# A nanobody against a NIPSNAP family protein

A tyrosine, set on a β-strand between two nearby arginines, is the landmark of this site. Helices bearing both acidic and basic side chains lie alongside. The target is a NIPSNAP family protein from Micromonosporaceae, possibly a single domain of it, and the binder is a 124-residue nanobody.

Target sequence: MITCVVHYVIDPGRTEAFERFARAWMRLVNKHGGIHHGYFLPAEGASDRAEALFSFESLAAYERYRARFGTDPEFIAADRIRDESGCVLRYDRTFMRPLLPDS

Starting nanobody: QVQLVESVGGLVQPGDSLRLSCAASGPIDIFDILAWFRQVPGKEREFVSHIRQNGKTIYADSVEGRFTISRDSAKRTVYLQMNTLAPEDTAAYYCAASLTYTRGPLRPEYVNSWGQGTLVTVSS

Backbone model:
């Protein structure tokens, strides 16, 4: 299993649009073979940083998920929320090996 | 780490066309941005073009309408079609890949992988 950590720089004046984007994207990750662990929004500290974490069985599974972005109508619609609102100024991604607590 | 290798460039005459390719050692669909930069000796590396994962492209003003970036995920290759070449297009050309999304042109500090570069010379 591999976890993608997405480090967002967001516009603090457009958090409603960012939340709409995030809700759509969480559903799409789960629909397309991933497990989304949530978006983490500013509370205390910097007002322009957010984090998202989601996992796939492998990098190969992640690549298949990514291949849908240019053609799938739901991904295109979610991209439009982000692009038209300008809620995301930048993001970068890091792939990490999860170390999770026992239940 | 994905490695990038540009095709051999060349010496061409003004008005000629040339197509550069950049072969990746792994799948290219994981990158948010694939790009081309160029550098004239003694100057900073200059943005030429990029293509995002969703197919949207950006071109530097100096090349827009003449250059076309494209990619082929099955061949793990990104291309730069350069038409109507002029002496001012003479430079070392670098392909680049990034796990960083930006709304504007990709900045060099966000590049995760660079090619080694290939020289394109347009005679004067």
């Amino acid at each position: 299993m591999i976890t993608c950590v997405v480090h967002y720089v967001i516009d603090p004046g457009r958090t409603e649009a960012f939340e709409r984007f995030a809700r759509a994207w969480m559903r799409l990750v789960n629909k397309h073979g991933g497990i989304h662990h949530g978006y983490f929004l500013p509370a205390e500290g910097a007002s322009d940083r957010a984090e998202a974490l989601f996992s796939f069985e492998s990098l190969a599974a992640y690549e298949r998920y990514r291949a849908r972005f240019g053609t799938d109508p739901e991904f295109i619609a979610a991209d439009r929320i982000r692009d038209e609102s300008g809620c995301v100024l930048r993001y970068d991604r890091t792939f990490m090996r999860p170390l999770l607590p026992d239940s | 780490q994905v490695q990038l290798v540009e095709s051999v460039g060349g010496l061409v005459q003004p008005g000629d066309s040339l197509r550069l390719s950049c072969a990746a050692s792994g799948p290219i669909d994981i990158f948010d941005i694939l790009a081309w930069f160029r550098q004239v000796p003694g100057k900073e590396r200059e943005f030429v073009s990029h293509i995002r994962q969703n197919g949207k492209t950006i071109y530097a003003d100096s090349v827009e309408g003449r250059f076309t970036i494209s990619r082929d995920s099955a061949k793990r290759t990104v291309y730069l079609q350069m038409n109507t070449l002029a002496p001012e297009d003479t430079a070392a050309y670098y392909c680049a890949a990034s796990l960083t999304y930006t709304r504007g042109p990709l900045r060099p500090e966000y590049v995760n992988s660079w090619g080694q570069g290939t020289l394109v010379t347009v005679s004067s």

Every structure and binding effect here is computed, and none is measured. Numbering runs sequentially along each chain and follows no antibody scheme. The landmark is target Tyr91. All swaps are in the binder, and each variant is compared with the template, the best design so far.

## Around target Asp83

Problem. In CDR3, binder Tyr101 packs against target Arg82, Val88, Arg90 and Tyr91, hydrogen-bonds to Asp83 and pairs backbones with Tyr91. Is binding predicted to be tighter or looser after Y101F?

Solution. Tighter, and Y101F joins the template. Phe101 keeps the backbone pairing and the packing on target Val88 and Tyr91, while binder Asn54 gains a hydrogen bond to target Asp79. The hydroxyl's bond to Asp83 is gone, which suggests that this partly hydrophobic spot mainly needs the ring.

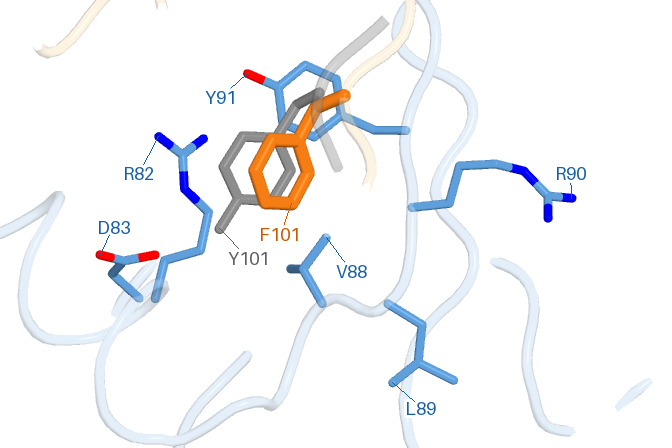
Y101F beside target Asp83, Val88 and Tyr91, with the old side chain gray, the new one orange and target residues blue. These views use one predicted model apiece and draw its polar contacts as dashes; the discussion ignores those that don't recur across predictions.

Problem. Binder Arg103 hydrogen-bonds to the backbone of target Asp83. Is R103I expected to bind less well than the template?

Solution. No, comparable binding is predicted, and the template stands. Ile103 instead packs on target Leu89 and pairs backbones with it, apparently an even trade.

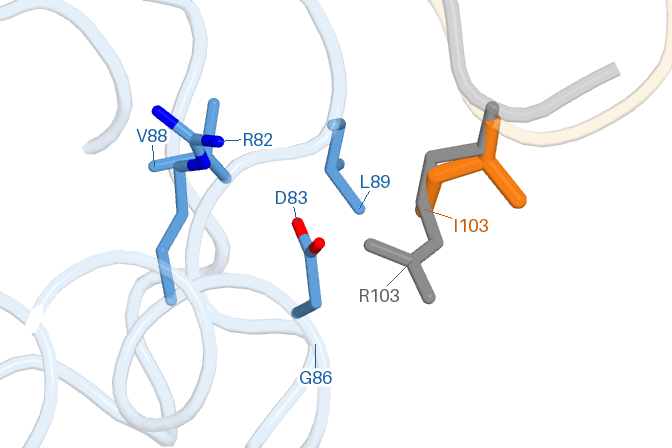
R103I near target Asp83 and Leu89.

Problem. In CDR2, binder Arg52 forms a salt bridge with target Asp83. Does R52P enhance predicted binding?

Solution. No, it is diminished, so Arg52 stays. Proline makes no lasting contact, binder Lys56 also loses its bridge to Asp83, and Phe101 leaves target Val88. Lost charge pairing probably matters, and proline may also distort the loop.

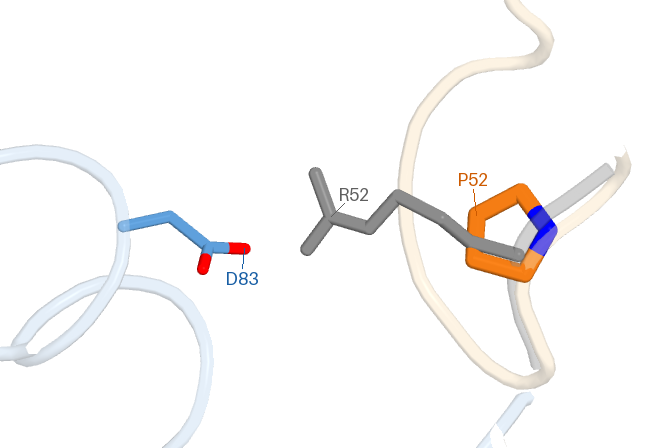
R52P opposite target Asp83.

## The target strand and its surroundings

Problem. Binder Leu99 pairs backbones with target Arg93 and packs against it, while binder Tyr110 rests on target Arg90. Going by predicted binding, is the L99Y, Y110D variant worth synthesizing?

Solution. Likely yes, and both swaps enter the template. Tyr99 keeps leucine's contacts and also reaches target Phe95, while Asp110 has no settled partner in this model. A broad ring may cover Arg93 and Phe95 better, but the credit cannot be divided between the swaps.

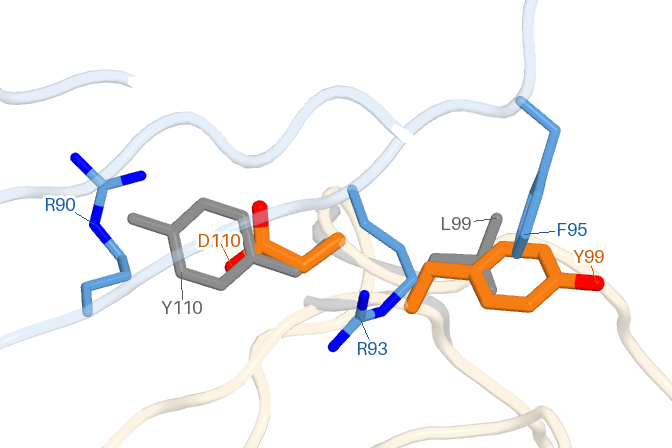
L99Y and Y110D with target Arg90, Arg93 and Phe95.

Problem. Binder Arg52 still bridges to target Asp83. Is the binder expected to bind better or worse after R52F?

Solution. Worse, apparently, and the swap is dropped. Phe52 finds no stable contact, and binder Asn54 loses its bond to target Asp79. Phenylalanine and proline differ greatly in shape, so their shared lack of charge is the likelier explanation.

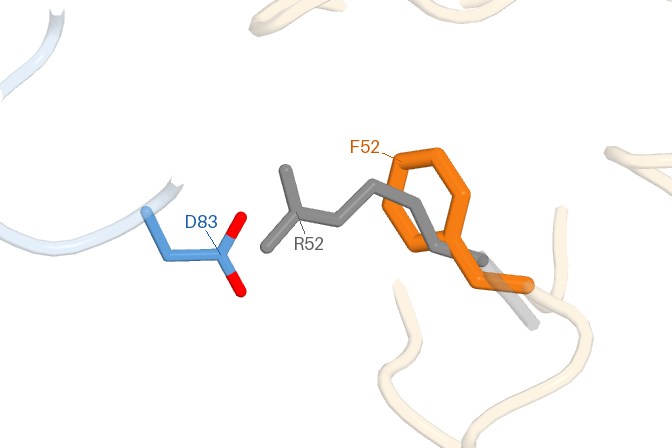
R52F opposite target Asp83.

Problem. Binder Pro27 touches target Glu63, and binder Tyr99 lies against target Arg93 and Phe95. Would P27R with Y99F make the binder better in the model?

Solution. Probably not; it looks worse, and neither swap is kept. Arg27 touches Glu63 without forming a salt bridge, and Phe99 retains tyrosine's contacts. The contacts do not explain the loss, and either swap could be responsible.

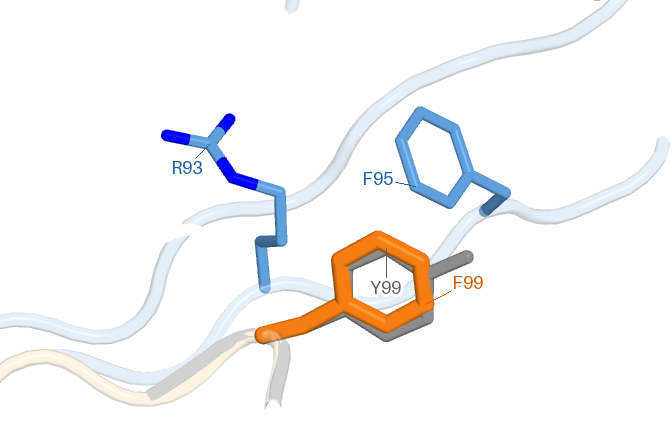
Y99F against target Arg93 and Phe95.

Problem. Binder Phe101 now packs on target Val88, Arg90 and Tyr91 and pairs backbones with Tyr91. Is predicted binding tighter or looser after F101L?

Solution. Looser, so Phe101 stays. Leucine holds on to Tyr91 but no longer packs on Val88 or Arg90. Hydrophobicity alone seems insufficient, and a flat ring probably fills this space better.

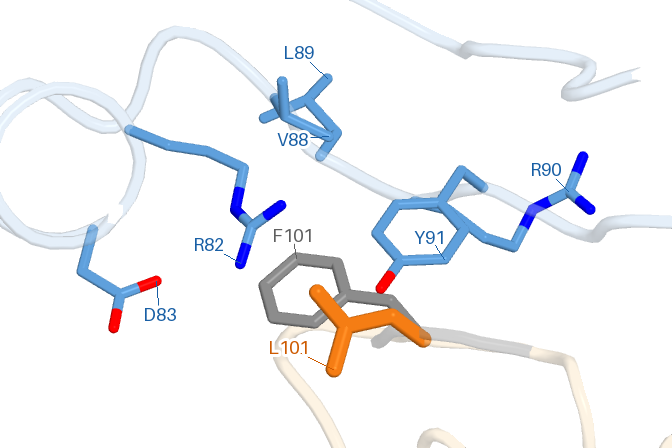
F101L beside target Val88, Arg90 and Tyr91.

## Polar contacts on the helices and strand

Problem. In CDR1, binder Asp32 bridges to target Arg66 and Arg93, and both hydrogen-bonds to and packs on Tyr91. Is D32E expected to bind less well than the template?

Solution. Yes, it is predicted to bind more weakly, and Asp32 remains. Glu32 preserves all these interactions and adds packing on Arg93, so the contacts offer no explanation. Perhaps the longer, more flexible side chain costs more to hold in place.

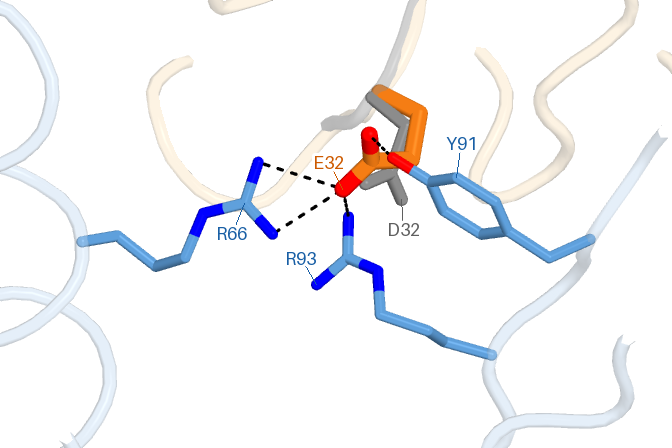
D32E among target Arg66, Tyr91 and Arg93.

Problem. Binder Asn54 hydrogen-bonds to target Asp79. Is computed binding enhanced by N54E?

Solution. No, it is greatly diminished, and the swap is discarded. Glu54 loses that bond and puts a negative charge near target Asp83, while binder Arg103 loses a salt bridge to that same aspartate. Repulsion from this acidic helix face is the likely cause.

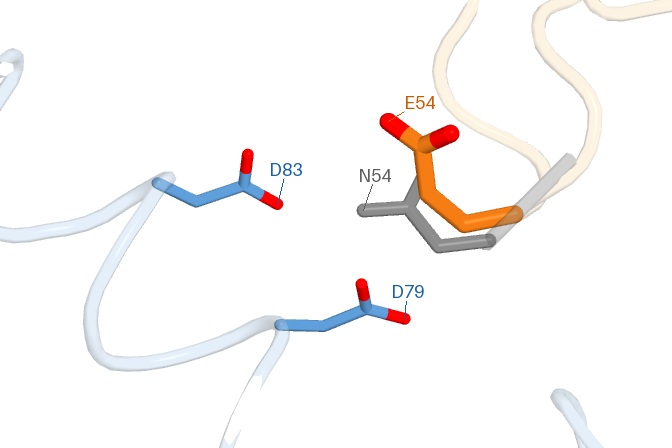
N54E near target Asp79 and Asp83.

Problem. Binder Thr100 only grazes target Arg90, Tyr91 and Asp92, and binder Thr102 just brushes target Leu89. Going by predicted binding, is the T100S, T102S variant worth synthesizing?

Solution. Probably not; predicted binding looks unchanged, and the threonines stay. Ser100 packs on Asp92 and Ser102 on Arg90, but binder Phe101 loses its packing on target Val88 and Arg90. These shifts may cancel out.

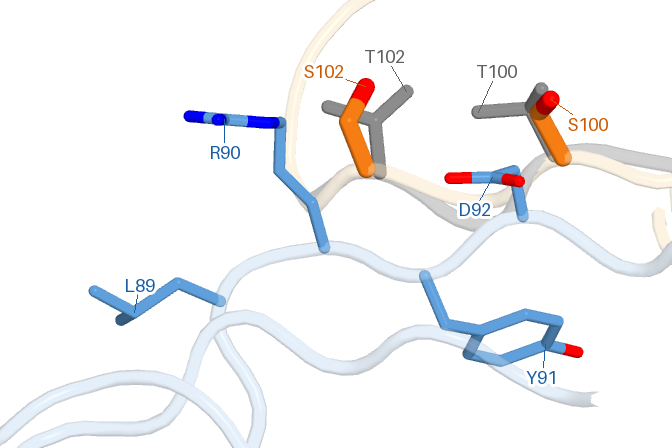
T100S and T102S along target Leu89, Arg90, Tyr91 and Asp92.

Problem. Binder Asp29 hydrogen-bonds through its backbone to target Arg66. Is the binder predicted to bind better or worse after D29N?

Solution. Better, and D29N is carried forward. Asn29 keeps that bond and adds one to the backbone of target Glu63. An amide can donate a hydrogen bond where a carboxylate cannot, and removing a negative charge near Glu63 may also help.

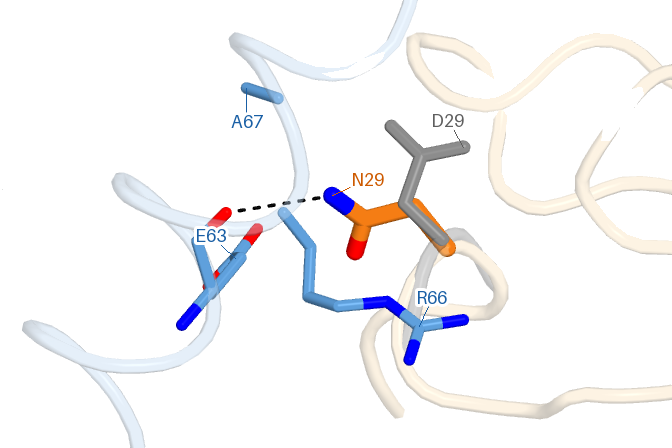
D29N beside target Glu63, Arg66 and Ala67.

## Target Arg90 and the CDR2 patch

Problem. Binder Thr100 skims the target strand, and in the current template binder Asp110 forms a salt bridge with target Arg90. Would T100W with D110E improve predicted binding?

Solution. Probably not; it looks worse, and both are set aside. Trp100 packs on target Asp92, while Glu110 loses the bridge despite keeping the charge. Either the bulky ring or the lost bridge could account for the result.

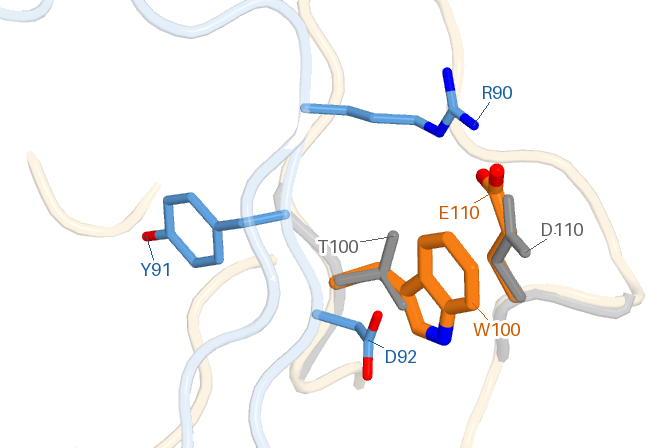
T100W and D110E with target Arg90, Tyr91 and Asp92.

Problem. Binder Arg107 sits close to the like charge of target Arg90. Is binding expected to be tighter or looser after R107P?

Solution. Neither, really, so the template is unchanged. Pro107 makes no persistent contact. Either the repulsion is mild, or proline brings a cost that offsets relieving it.

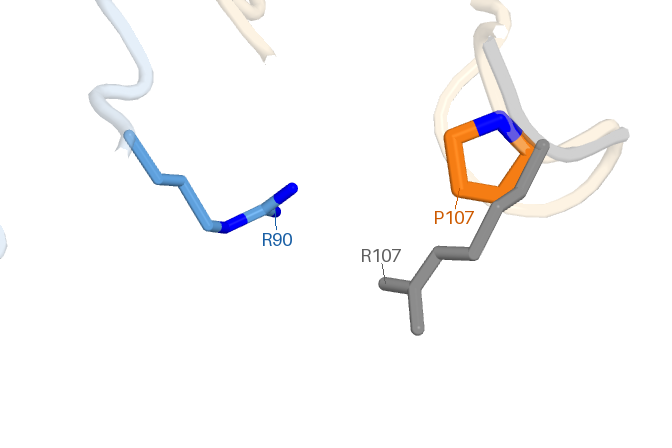
R107P near target Arg90.

Problem. Binder Gln53 packs on target Phe69, and binder Arg107 remains near target Arg90. Is the Q53Y, R107Q variant expected to bind less well than the template?

Solution. No, it is predicted to bind better, and both swaps join the template. Tyr53 packs on target Phe69 and Asp79 and hydrogen-bonds to Asp79 and Arg82, while binder Asn54 switches from Asp79 to Asp83. Gln107 has no steady partner. A ring with a polar tip plausibly suits this mixed surface, although neither swap is tested alone.

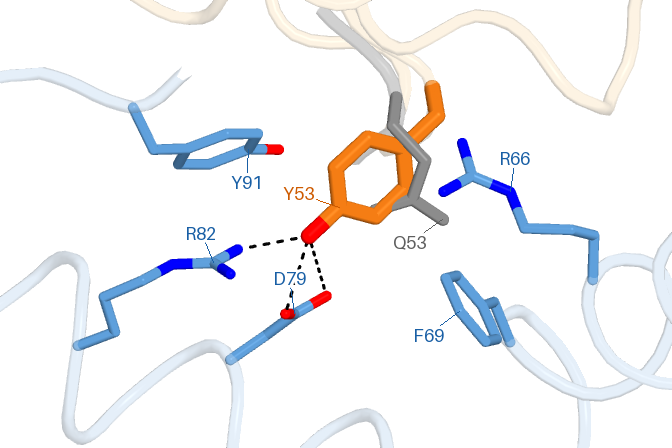
Q53Y among target Phe69, Asp79 and Arg82.

Problem. Binder Tyr99 packs on target Arg93 and Phe95 and pairs backbones with Arg93. Does Y99H enhance modelled binding?

Solution. No, it is diminished, and Tyr99 stays. His99 has the same partners, so the contacts leave the loss unexplained. Its smaller, more polar ring may cover them less well.

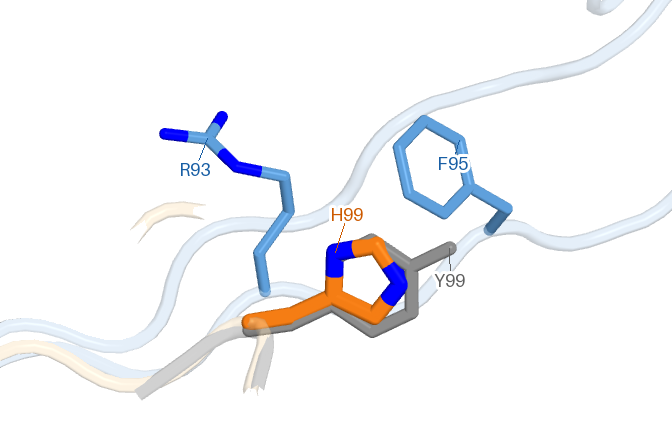
Y99H against target Arg93 and Phe95.

Problem. Binder Arg52 bridges to target Asp83 but lies near positively charged target Arg82, and binder Asp110 bridges to target Arg90. Going by predicted binding, is the R52Y, D110Q variant worth synthesizing?

Solution. No, it is predicted to bind worse, and neither swap is kept. Tyr52 and Gln110 both lack stable contacts. The lost bridges probably outweigh any relief near Arg82, consistent with the other swaps at position 52, though the effects cannot be separated.

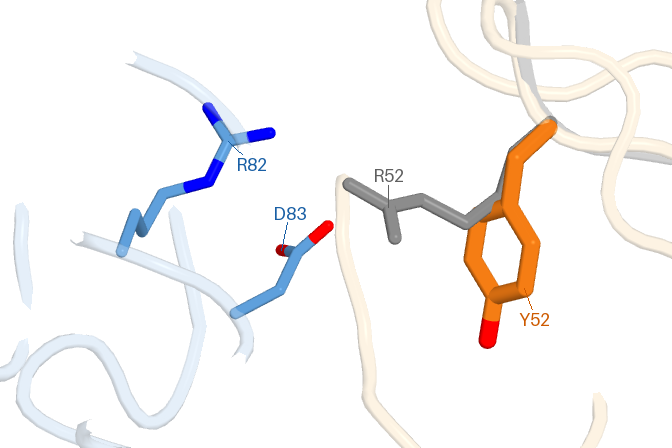
R52Y near target Arg82 and Asp83.

## The assembled interface

The best design carries D29N, Q53Y, L99Y, Y101F, R107Q and Y110D. It is predicted to bind far better than the start, and its interface is modelled with confidence.

Final nanobody: QVQLVESVGGLVQPGDSLRLSCAASGPINIFDILAWFRQVPGKEREFVSHIRYNGKTIYADSVEGRFTISRDSAKRTVYLQMNTLAPEDTAAYYCAASYTFTRGPLQPEDVNSWGQGTLVTVSS

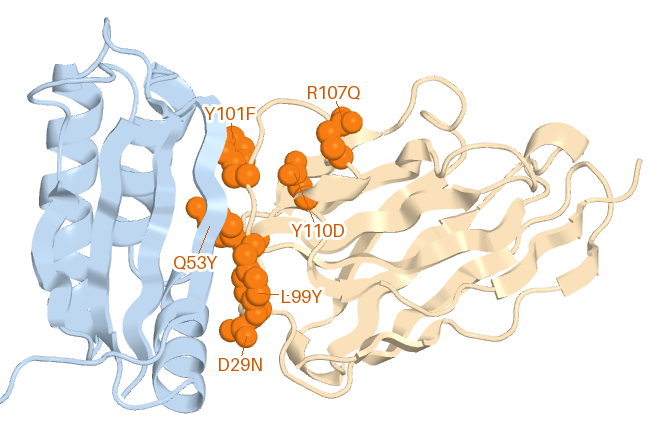
The final complex, with the target pale blue, the binder pale orange and the side chains that differ from the start as orange spheres.

Along the target strand, the predictions favor backbone pairing with Tyr91 and Arg93, supported by aromatic side chains. Binder position 101 prefers phenylalanine to tyrosine or leucine, and position 99 prefers tyrosine to histidine. In CDR1, they favor the short acid Asp32 between target Arg66 and Arg93, and neutral Asn29 beside target Glu63.

On the helix bearing target Asp79 and Asp83, they favor positive charge and hydrogen-bond donors: binder Arg52 and Asn54, with Lys56 alongside. Binder Tyr53 against target Phe69 and binder Asp110 opposite target Arg90 belong to favored pairs of swaps, so their individual value is less certain. Binder positions 103 and 107 tolerate the single swaps tried, and 100 and 102 accept serine together.

The predictions argue against removing the charge at binder position 52, lengthening the acid at 32, shrinking the rings at 99 and 101 and, most strongly, placing glutamate at 54 beside the target's aspartates.